# Substitutions in a minibinder designed against PaaD

The chosen site on the phenylacetic acid degradation protein PaaD from Cytophagales poses a mixed chemical problem. A binder must pair with an exposed strand, cover a few hydrophobic side chains and accommodate flanking loops rich in polar and acidic groups. All structures were modelled, and the effect of each change on binding was assessed by computation rather than experiment.

Target sequence (possibly one domain of the protein): MNTDNNPYASLLGIEVVEVSAGMARVKTRVAPQHTNHLGYTHGGFLYSVADYAFELASNSHGIDAVGLTTSMEFHRPSTVGTALEAVAREIHLGKNIATYHIEVMAENKRIASFTGTVYRKS

Starting binder, 91 residues: SKKNKENKVIIEAPGSDIPNTDKLVKKLLEYFKALHRFKEAVARGASKKEIRRAKKNARKARKEFQDVAKKLRGKGFKIKYTFEDVGLDDD

This is the structural model for those sequences.
């Protein structure tokens, strides 16, 4: 029986820190299985961290929201042991369309940026 | 008097374990849906019967979230939450 809200986030070790209206904060620590063959954090893992914050923030209003488009920029590499935090903030909330910006940080360093738009099933 | 206008949940896991708060988050999202349905029913002027049912459903979802939060606190989690004041406890 699967009672998980997001089994993929659980598989990856992504931890929810805060949820409020239009906002979410998640954290994780880079583990060896999250890295590429060069030992840098895999872009797919960074995407998944930002995406979970995006999911929580966009679904924080009680209306089911599904992703339409996302884009991501990778600014700095990171390696095993890095503590990552992703914060999603609502840029725009319409009846059927909402937009979010997510920053993935290692302490004060920007690792990646993410912008996402959802369709709200209102 | 002033009312809470925002739902907010903050979670701090104990120690070095990978925390499993998925059930808590699931119940939180279920509460958000039930709350929205109640607010929508009130806003559109639904029947008294429909509004009472939506209110009861939101109360139930809130309780289910609170019960999971209590269990996690018993396991050492620090969970702080406030919910928007929409009169769920009014008769």
């Amino acid at each position: 029986m699967n009672t998980d809200n997001n089994p993929y986030a659980s598989l990856l070790g992504i931890e929810v820190v805060e949820v409020s209206a239009g906002m979410a904060r998640v954290k994780t620590r880079v583990a060896p299985q999250h890295t590429n063959h060069l030992g840098y954090t895999h872009g797919g893992f960074l995407y998944s961290v930002a995406d979970y914050a995006f999911e929580l923030a966009s679904n924080s209003h009680g209306i089911d929201a599904v992703g339409l488009t996302t884009s991501m920029e990778f600014h700095r590499p990171s390696t095993v042991g890095t503590a990552l935090e992703a914060v999603a903030r609502e840029i725009h909330l319409g009846k059927n369309i909402a937009t979010y910006h997510i920053e993935v940080m290692a302490e004060n360093k920007r690792i990646a940026s993410f912008t996402g738009t959802v369709y709200r099933k209102s | 008097s002033k009312k809470n206008k925002e739902n907010k949940v903050i979670i701090e896991a104990p120690g070095s374990d990978i925390p499993n708060t998925d059930k808590l988050v699931k119940k939180l999202l279920e509460y958000f849906k039930a709350l929205h349905r109640f607010k929508e029913a009130v806003a559109r002027g639904a029947s008294k019967k429909e509004i009472r049912r939506a209110k009861k459903n939101a109360r139930k979802a809130r309780k289910e979230f609170q019960d999971v939060a209590k269990k996690l606190r018993g396991k050492g989690f620090k969970i702080k939450y406030t919910f928007e004041d929409v009169g769920l406890d009014d008769d």

In the starting model, the binder's first strand paired with target V17 and V19 through backbone hydrogen bonds. Its first helix lay alongside, extending from the target's N-terminal loop to the loop around target G62. Each design was made from, and compared with, the running best, initially this starting binder.

## Design 1: V9→Y, V25→Q and F32→S

This combination ranked far lower and was discarded. Binder V9 had paired with the target strand, while in the helix V25 had contacted target N5 and V16, and F32 target V19 and S60. The variant could not be placed reliably on the target. Making two hydrophobic helix residues polar was a plausible cause, although no substitution was isolated.

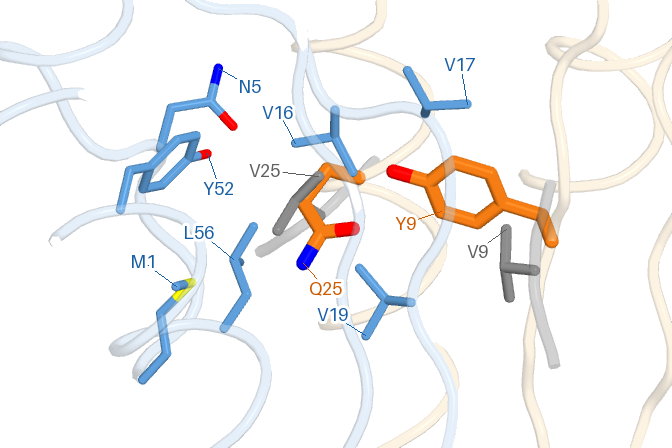
Binder V25→Q and V9→Y near target N5, V16, V17 and V19, with old side chains in gray, new ones in orange and target residues in blue. Only one of the repeated predictions is pictured each time, with dashes for its possible hydrogen bonds; the text goes by what most predictions agree on, which may be fewer bonds.

## Design 2: L29→N

L29→N was predicted to be tolerated, leaving the running best unchanged. The binder's helix leucine had rested against target N59, whereas asparagine hydrogen-bonded to target N5. With amides on either side, this position apparently could trade packing for a polar contact.

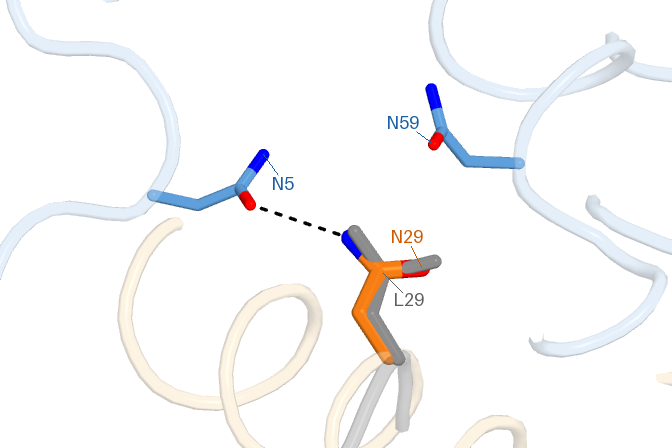
Binder L29→N with target N5 and N59.

## Design 3: F32→L

Leucine at binder position 32 ranked about level with phenylalanine and was not adopted. It kept the contact with target S60 but no longer reached target V19. A moderately large aliphatic side chain therefore seemed sufficient.

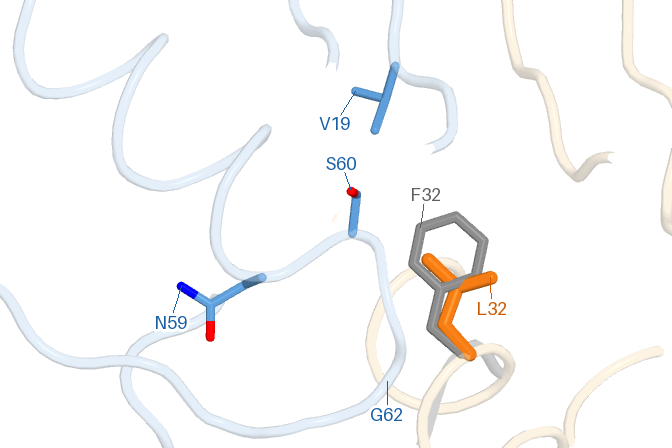
Binder F32→L with target V19, N59, S60 and G62.

## Design 4: P19→N

P19→N brought neither a predicted gain nor a loss and was not retained. Proline, early in the binder's first helix, had touched target E15; asparagine found no consistent partner. Binder I18 gained contacts with target S10 and E15, and binder N7 a backbone hydrogen bond with target A21. These may have offset the loss of packing between binder I11 and target V16, and between binder L29 and target N59.

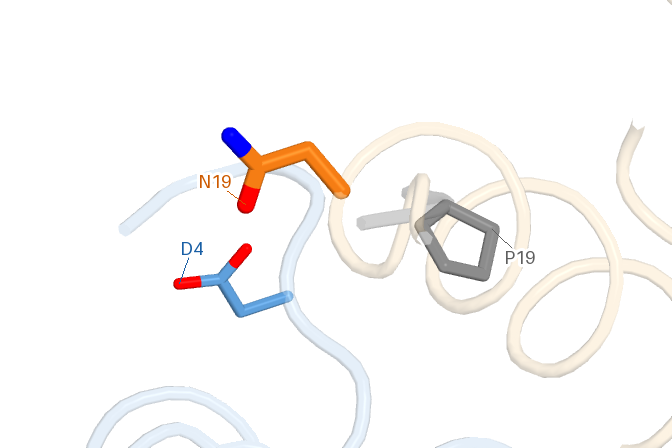
Binder P19→N near target D4, with the old binder superimposed on the new pose.

## Design 5: I10→V, L29→A and F32→A

Together these substitutions were predicted to be severely damaging and were rejected. The original binder side chains had contacted target E18 (I10), N59 (L29), and V19 and S60 (F32). With all three shortened, no dependable binding mode emerged. Truncating neighbouring helix residues may have left too little surface against the target, but individual effects could not be separated.

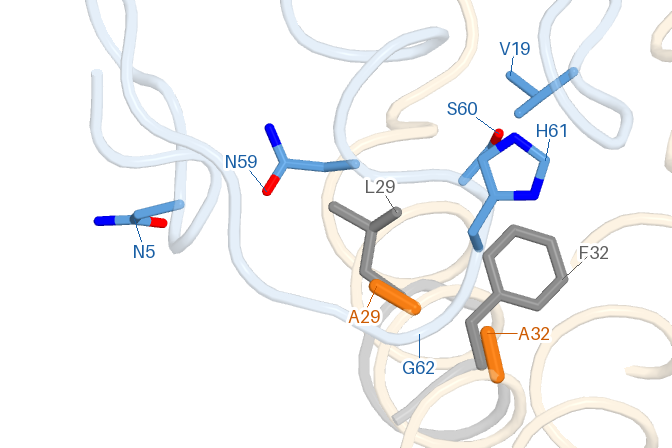
Binder F32→A and L29→A with target N5, V19, N59, S60 and G62.

## Design 6: D22→Q

D22→Q was predicted to stabilize the complex and became the running best. The binder's helix aspartate had hydrogen-bonded to target S10 but sat near the like charge of target D4. Glutamine lay against target D4, N6 and S10 and formed hydrogen bonds with target Y52 and the backbone of target N5 and N6. The benefit probably came from relieving repulsion and supplying a longer side chain that could both donate and accept hydrogen bonds.

Nearby, binder I18 gained packing against target S10 and G13, and binder K26 against target T3. Binder I11, P19 and L29 lost side-chain contacts.

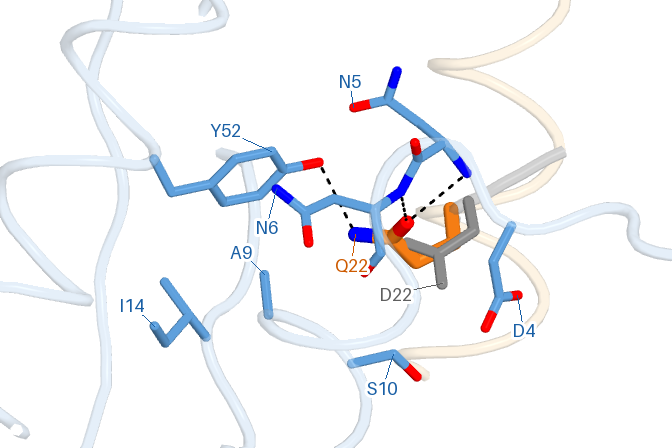
Binder D22→Q with target D4, N5, N6, S10 and Y52.

## Design 7: K8→R

The ranking was essentially unchanged by K8→R, which was not carried forward. On the binder's first strand, arginine reproduced lysine's salt bridge with target E18 and its contact with target S20. Either long, basic side chain appeared adequate.

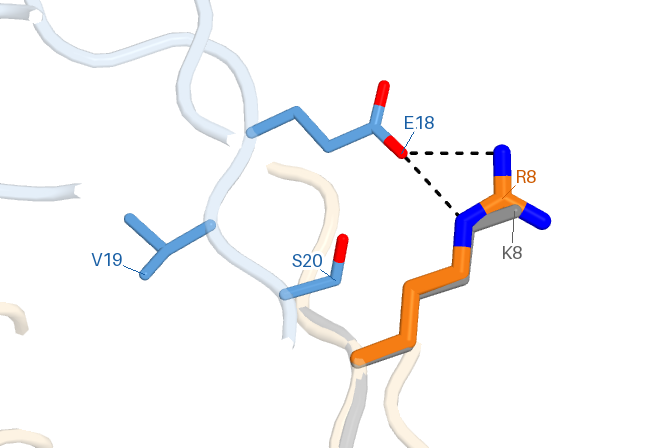
Binder K8→R with target E18, V19 and S20.

## Design 8: R37→N

R37→N was predicted to be neutral, and the running best stood. Neither side chain at this binder helix position engaged the target consistently, which probably explained the indifference. Contact between binder F32 and target V19 reappeared without evident benefit.

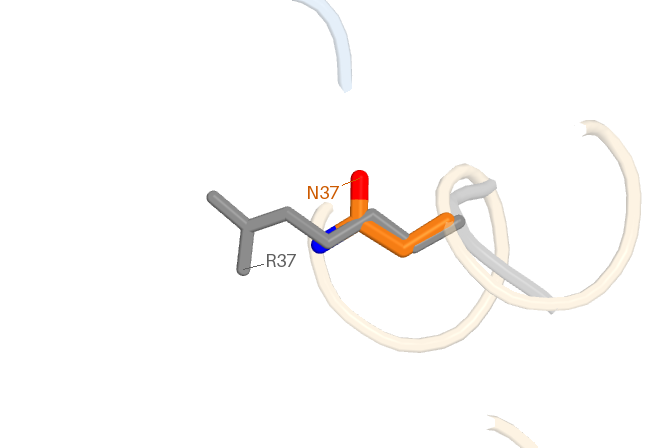
Binder R37→N, with no target residue near enough to be shown.

## Design 9: H36→N, V68→L and T82→E

This set ranked higher, and all three substitutions joined Q22 in the running best. Binder H36 had contacted target G62 and I63, whereas the smaller asparagine touched only G62. Binder positions 68, in the second helix, and 82, in the second strand, had no sustained target contact before or after. Binder E6 gained packing against target A21, while binder K8 lost its salt bridge with target E18. The contacts did not explain the predicted gain, and no single substitution could be credited.

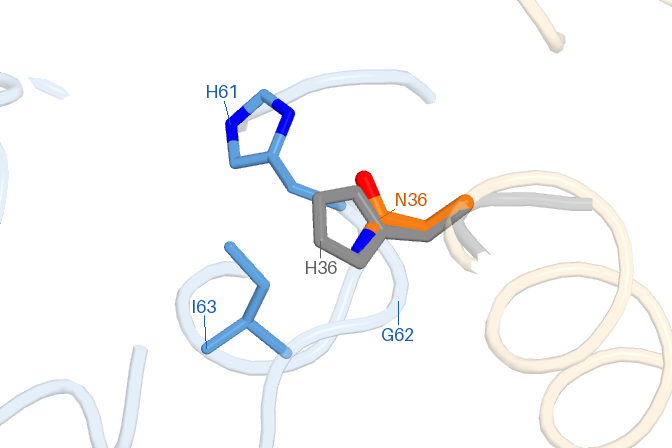
Binder H36→N with target H61, G62 and I63.

## Design 10: F32→D, N36→S and E40→Q

A large predicted loss followed these helix substitutions, and none was kept. Binder F32 had contacted target S60, binder N36 had met target G62, and binder E40 had only grazed target I63. The variant had no well-defined position on the target. Burying a carboxylate in place of phenylalanine would be costly, and position 32 had also become small in designs 1 and 5, but always alongside other changes.

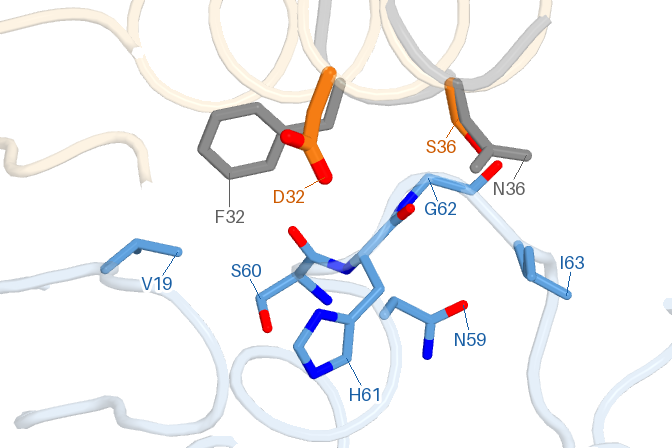
Binder F32→D and N36→S near target V19, S60, G62 and I63, with the variant superimposed on the earlier design's pose.

## Design 11: K8→R, I10→A and I18→K

These substitutions were predicted to destabilize the complex and were dropped. Binder R8 restored the salt bridge with target E18, but A10 only brushed the target strand where isoleucine had rested on E18. At the start of the binder helix, K18 kept contacts with target G13 and E15 but lost target S10. Binder E6 also left target A21. Since K8→R had been tolerated earlier, reduced packing at position 10 or 18 was the likelier cause.

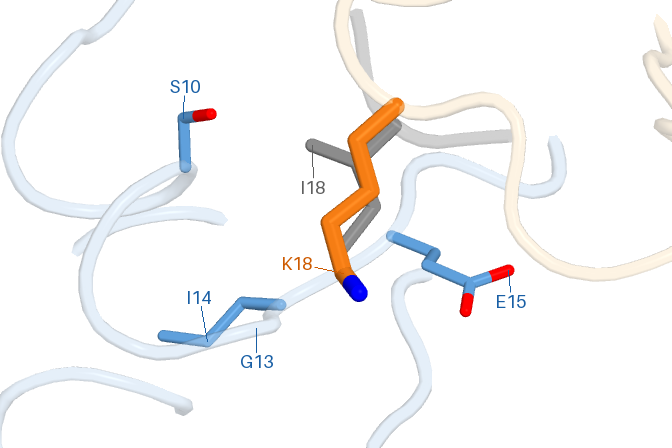
Binder I18→K with target S10, G13, I14 and E15.

## Design 12: E6→M, Q22→N and K26→N

The variant ranked lower and did not replace the running best. Binder N22 hydrogen-bonded to target D4, S10 and Y52 but lacked glutamine's bonds to the loop backbone. Binder K26 had bonded to the backbone of target N2 and lain along target T3, D4 and N5; asparagine reached only N5. Binder V25 lost target N5, and the binder's loop residue M6 scarcely met target A21. The shorter helix side chains may have held the target's N-terminal loop less well, although the effects were confounded.

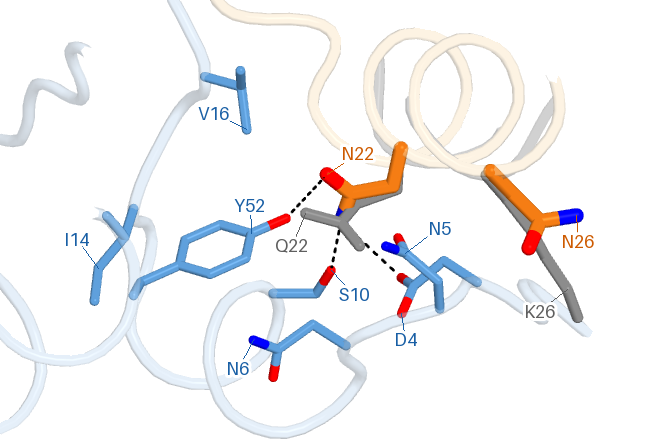
Binder Q22→N and K26→N with target D4, N5, N6, S10 and Y52.

## Design 13: N7→M, K26→A and L28→V

This trio ranked far lower and was set aside. Binder N7, in the loop before the first strand, had made a backbone hydrogen bond with target A21; methionine made only glancing contacts. In the binder helix, A26 lost nearly all of lysine's contact with the N-terminal loop, and V28 no longer reached target V19, although F32 did so again. Simultaneous losses in separate parts of the interface plausibly accounted for the decline.

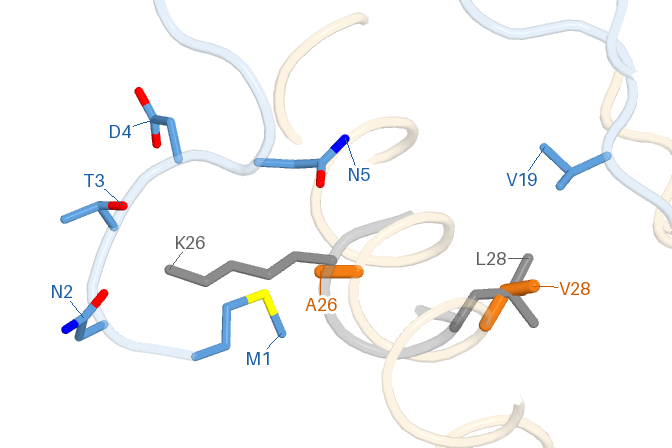
Binder K26→A and L28→V with target N2, T3, D4, N5 and V19.

## Design 14: I10→A

Alone, I10→A was predicted to be tolerated, though it was not adopted. Alanine on the binder strand only skimmed target V17 and E18, so isoleucine's packing against E18 appeared dispensable. This pointed toward I18→K as the liability in design 11, without excluding a combined effect.

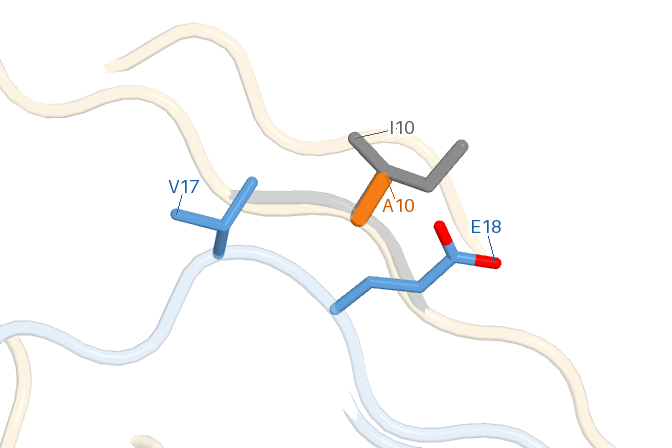
Binder I10→A with target V17 and E18.

## Design 15: E6→S, V25→L and K33→Q

The combination was predicted to be strongly damaging and was discarded. Binder S6 had little contact with target A21. Binder Q33 still touched target G62 but replaced lysine's salt bridge to target D64 with a hydrogen bond. Binder L25 contacted target N5 and V16, as valine had, yet its helix neighbours Q22 and K26 lost packing against target S10 and N5, respectively. The return of the salt bridge from binder K8 to target E18 did not compensate. Leucine's bulk may have displaced the helix, but the lost charge at position 33 was another possible cause.

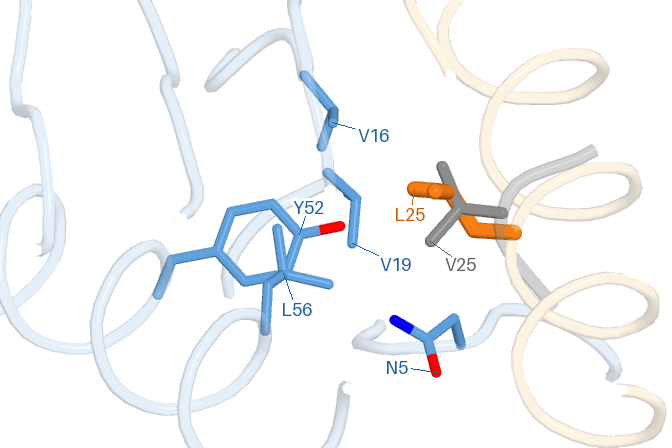
Binder V25→L with target N5, V16, V19, Y52 and L56.

## Design 16: F32→Y

F32→Y ranked about the same as the running best, which was retained. Tyrosine preserved the contact with target S60 and added a hydrogen bond to the backbone of target V19. Binder V9 gained a hydrogen bond to target S20, while binder Q22 lost packing against target S10. As with leucine, preserving bulk seemed to be enough, and the extra bonds brought no net predicted gain.

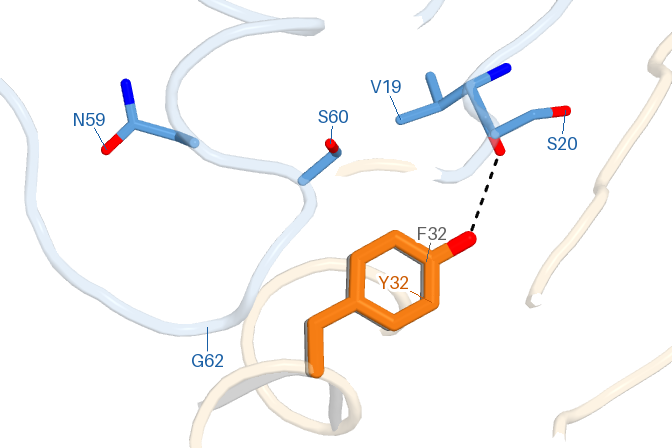
Binder F32→Y with target V19, S20, N59 and S60.

## Design 17: I18→G

Glycine at binder position 18 produced a predicted loss and was not kept. Isoleucine had covered target S10, G13 and E15, whereas glycine made no lasting contact. Lost packing probably contributed, as it may have with lysine, and glycine could also have loosened the start of the helix.

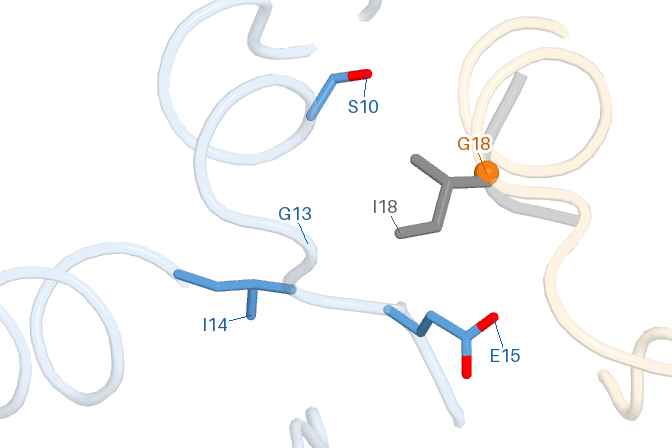
Binder I18→G with target S10, G13, I14 and E15.

## The resulting binder

Design 9 was the best overall, carrying D22→Q, H36→N, V68→L and T82→E. It ranked far higher than the starting binder, and its interface was modelled with confidence.

Final sequence: SKKNKENKVIIEAPGSDIPNTQKLVKKLLEYFKALNRFKEAVARGASKKEIRRAKKNARKARKEFQDLAKKLRGKGFKIKYEFEDVGLDDD

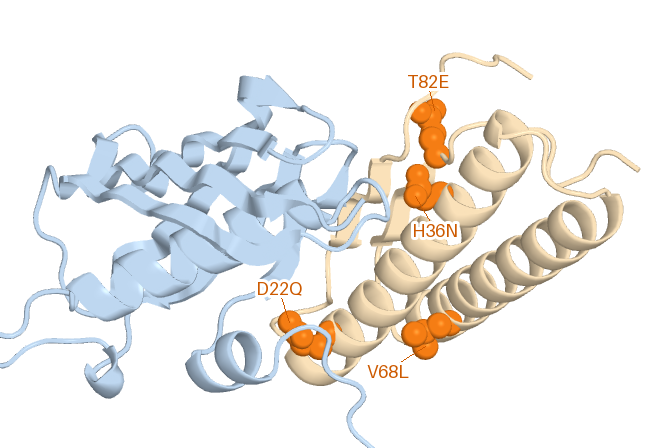
The final complex, with the target in pale blue, the binder in pale orange and side chains differing from the start as orange spheres.

## What the predictions favored at this site

The modelled interface rested on backbone pairing of binder N7, V9 and I11 with target A21, V19 and V17, together with one face of the first helix. The clearest preferences were for glutamine over aspartate at binder position 22, beside target D4, and for isoleucine over glycine at position 18, against target S10, G13 and E15. Binder position 32 accepted phenylalanine, leucine or tyrosine, and every design with a small residue there ranked far lower.

Evidence from combined substitutions more tentatively favored keeping binder V25 against target V16, L28 against target V19, a long K26 along the N-terminal loop and K33 opposite target D64. Binder N36, L68 and E82 were predicted to be advantageous as a set. Positions 8, 10, 19, 29 and 37 each tolerated the single substitution tested.

Overall, the predictions favored substantial hydrophobic side chains along the target strand and long polar ones against its loops. They argued against placing negative charge beside target D4 and against shortening several interface side chains at once.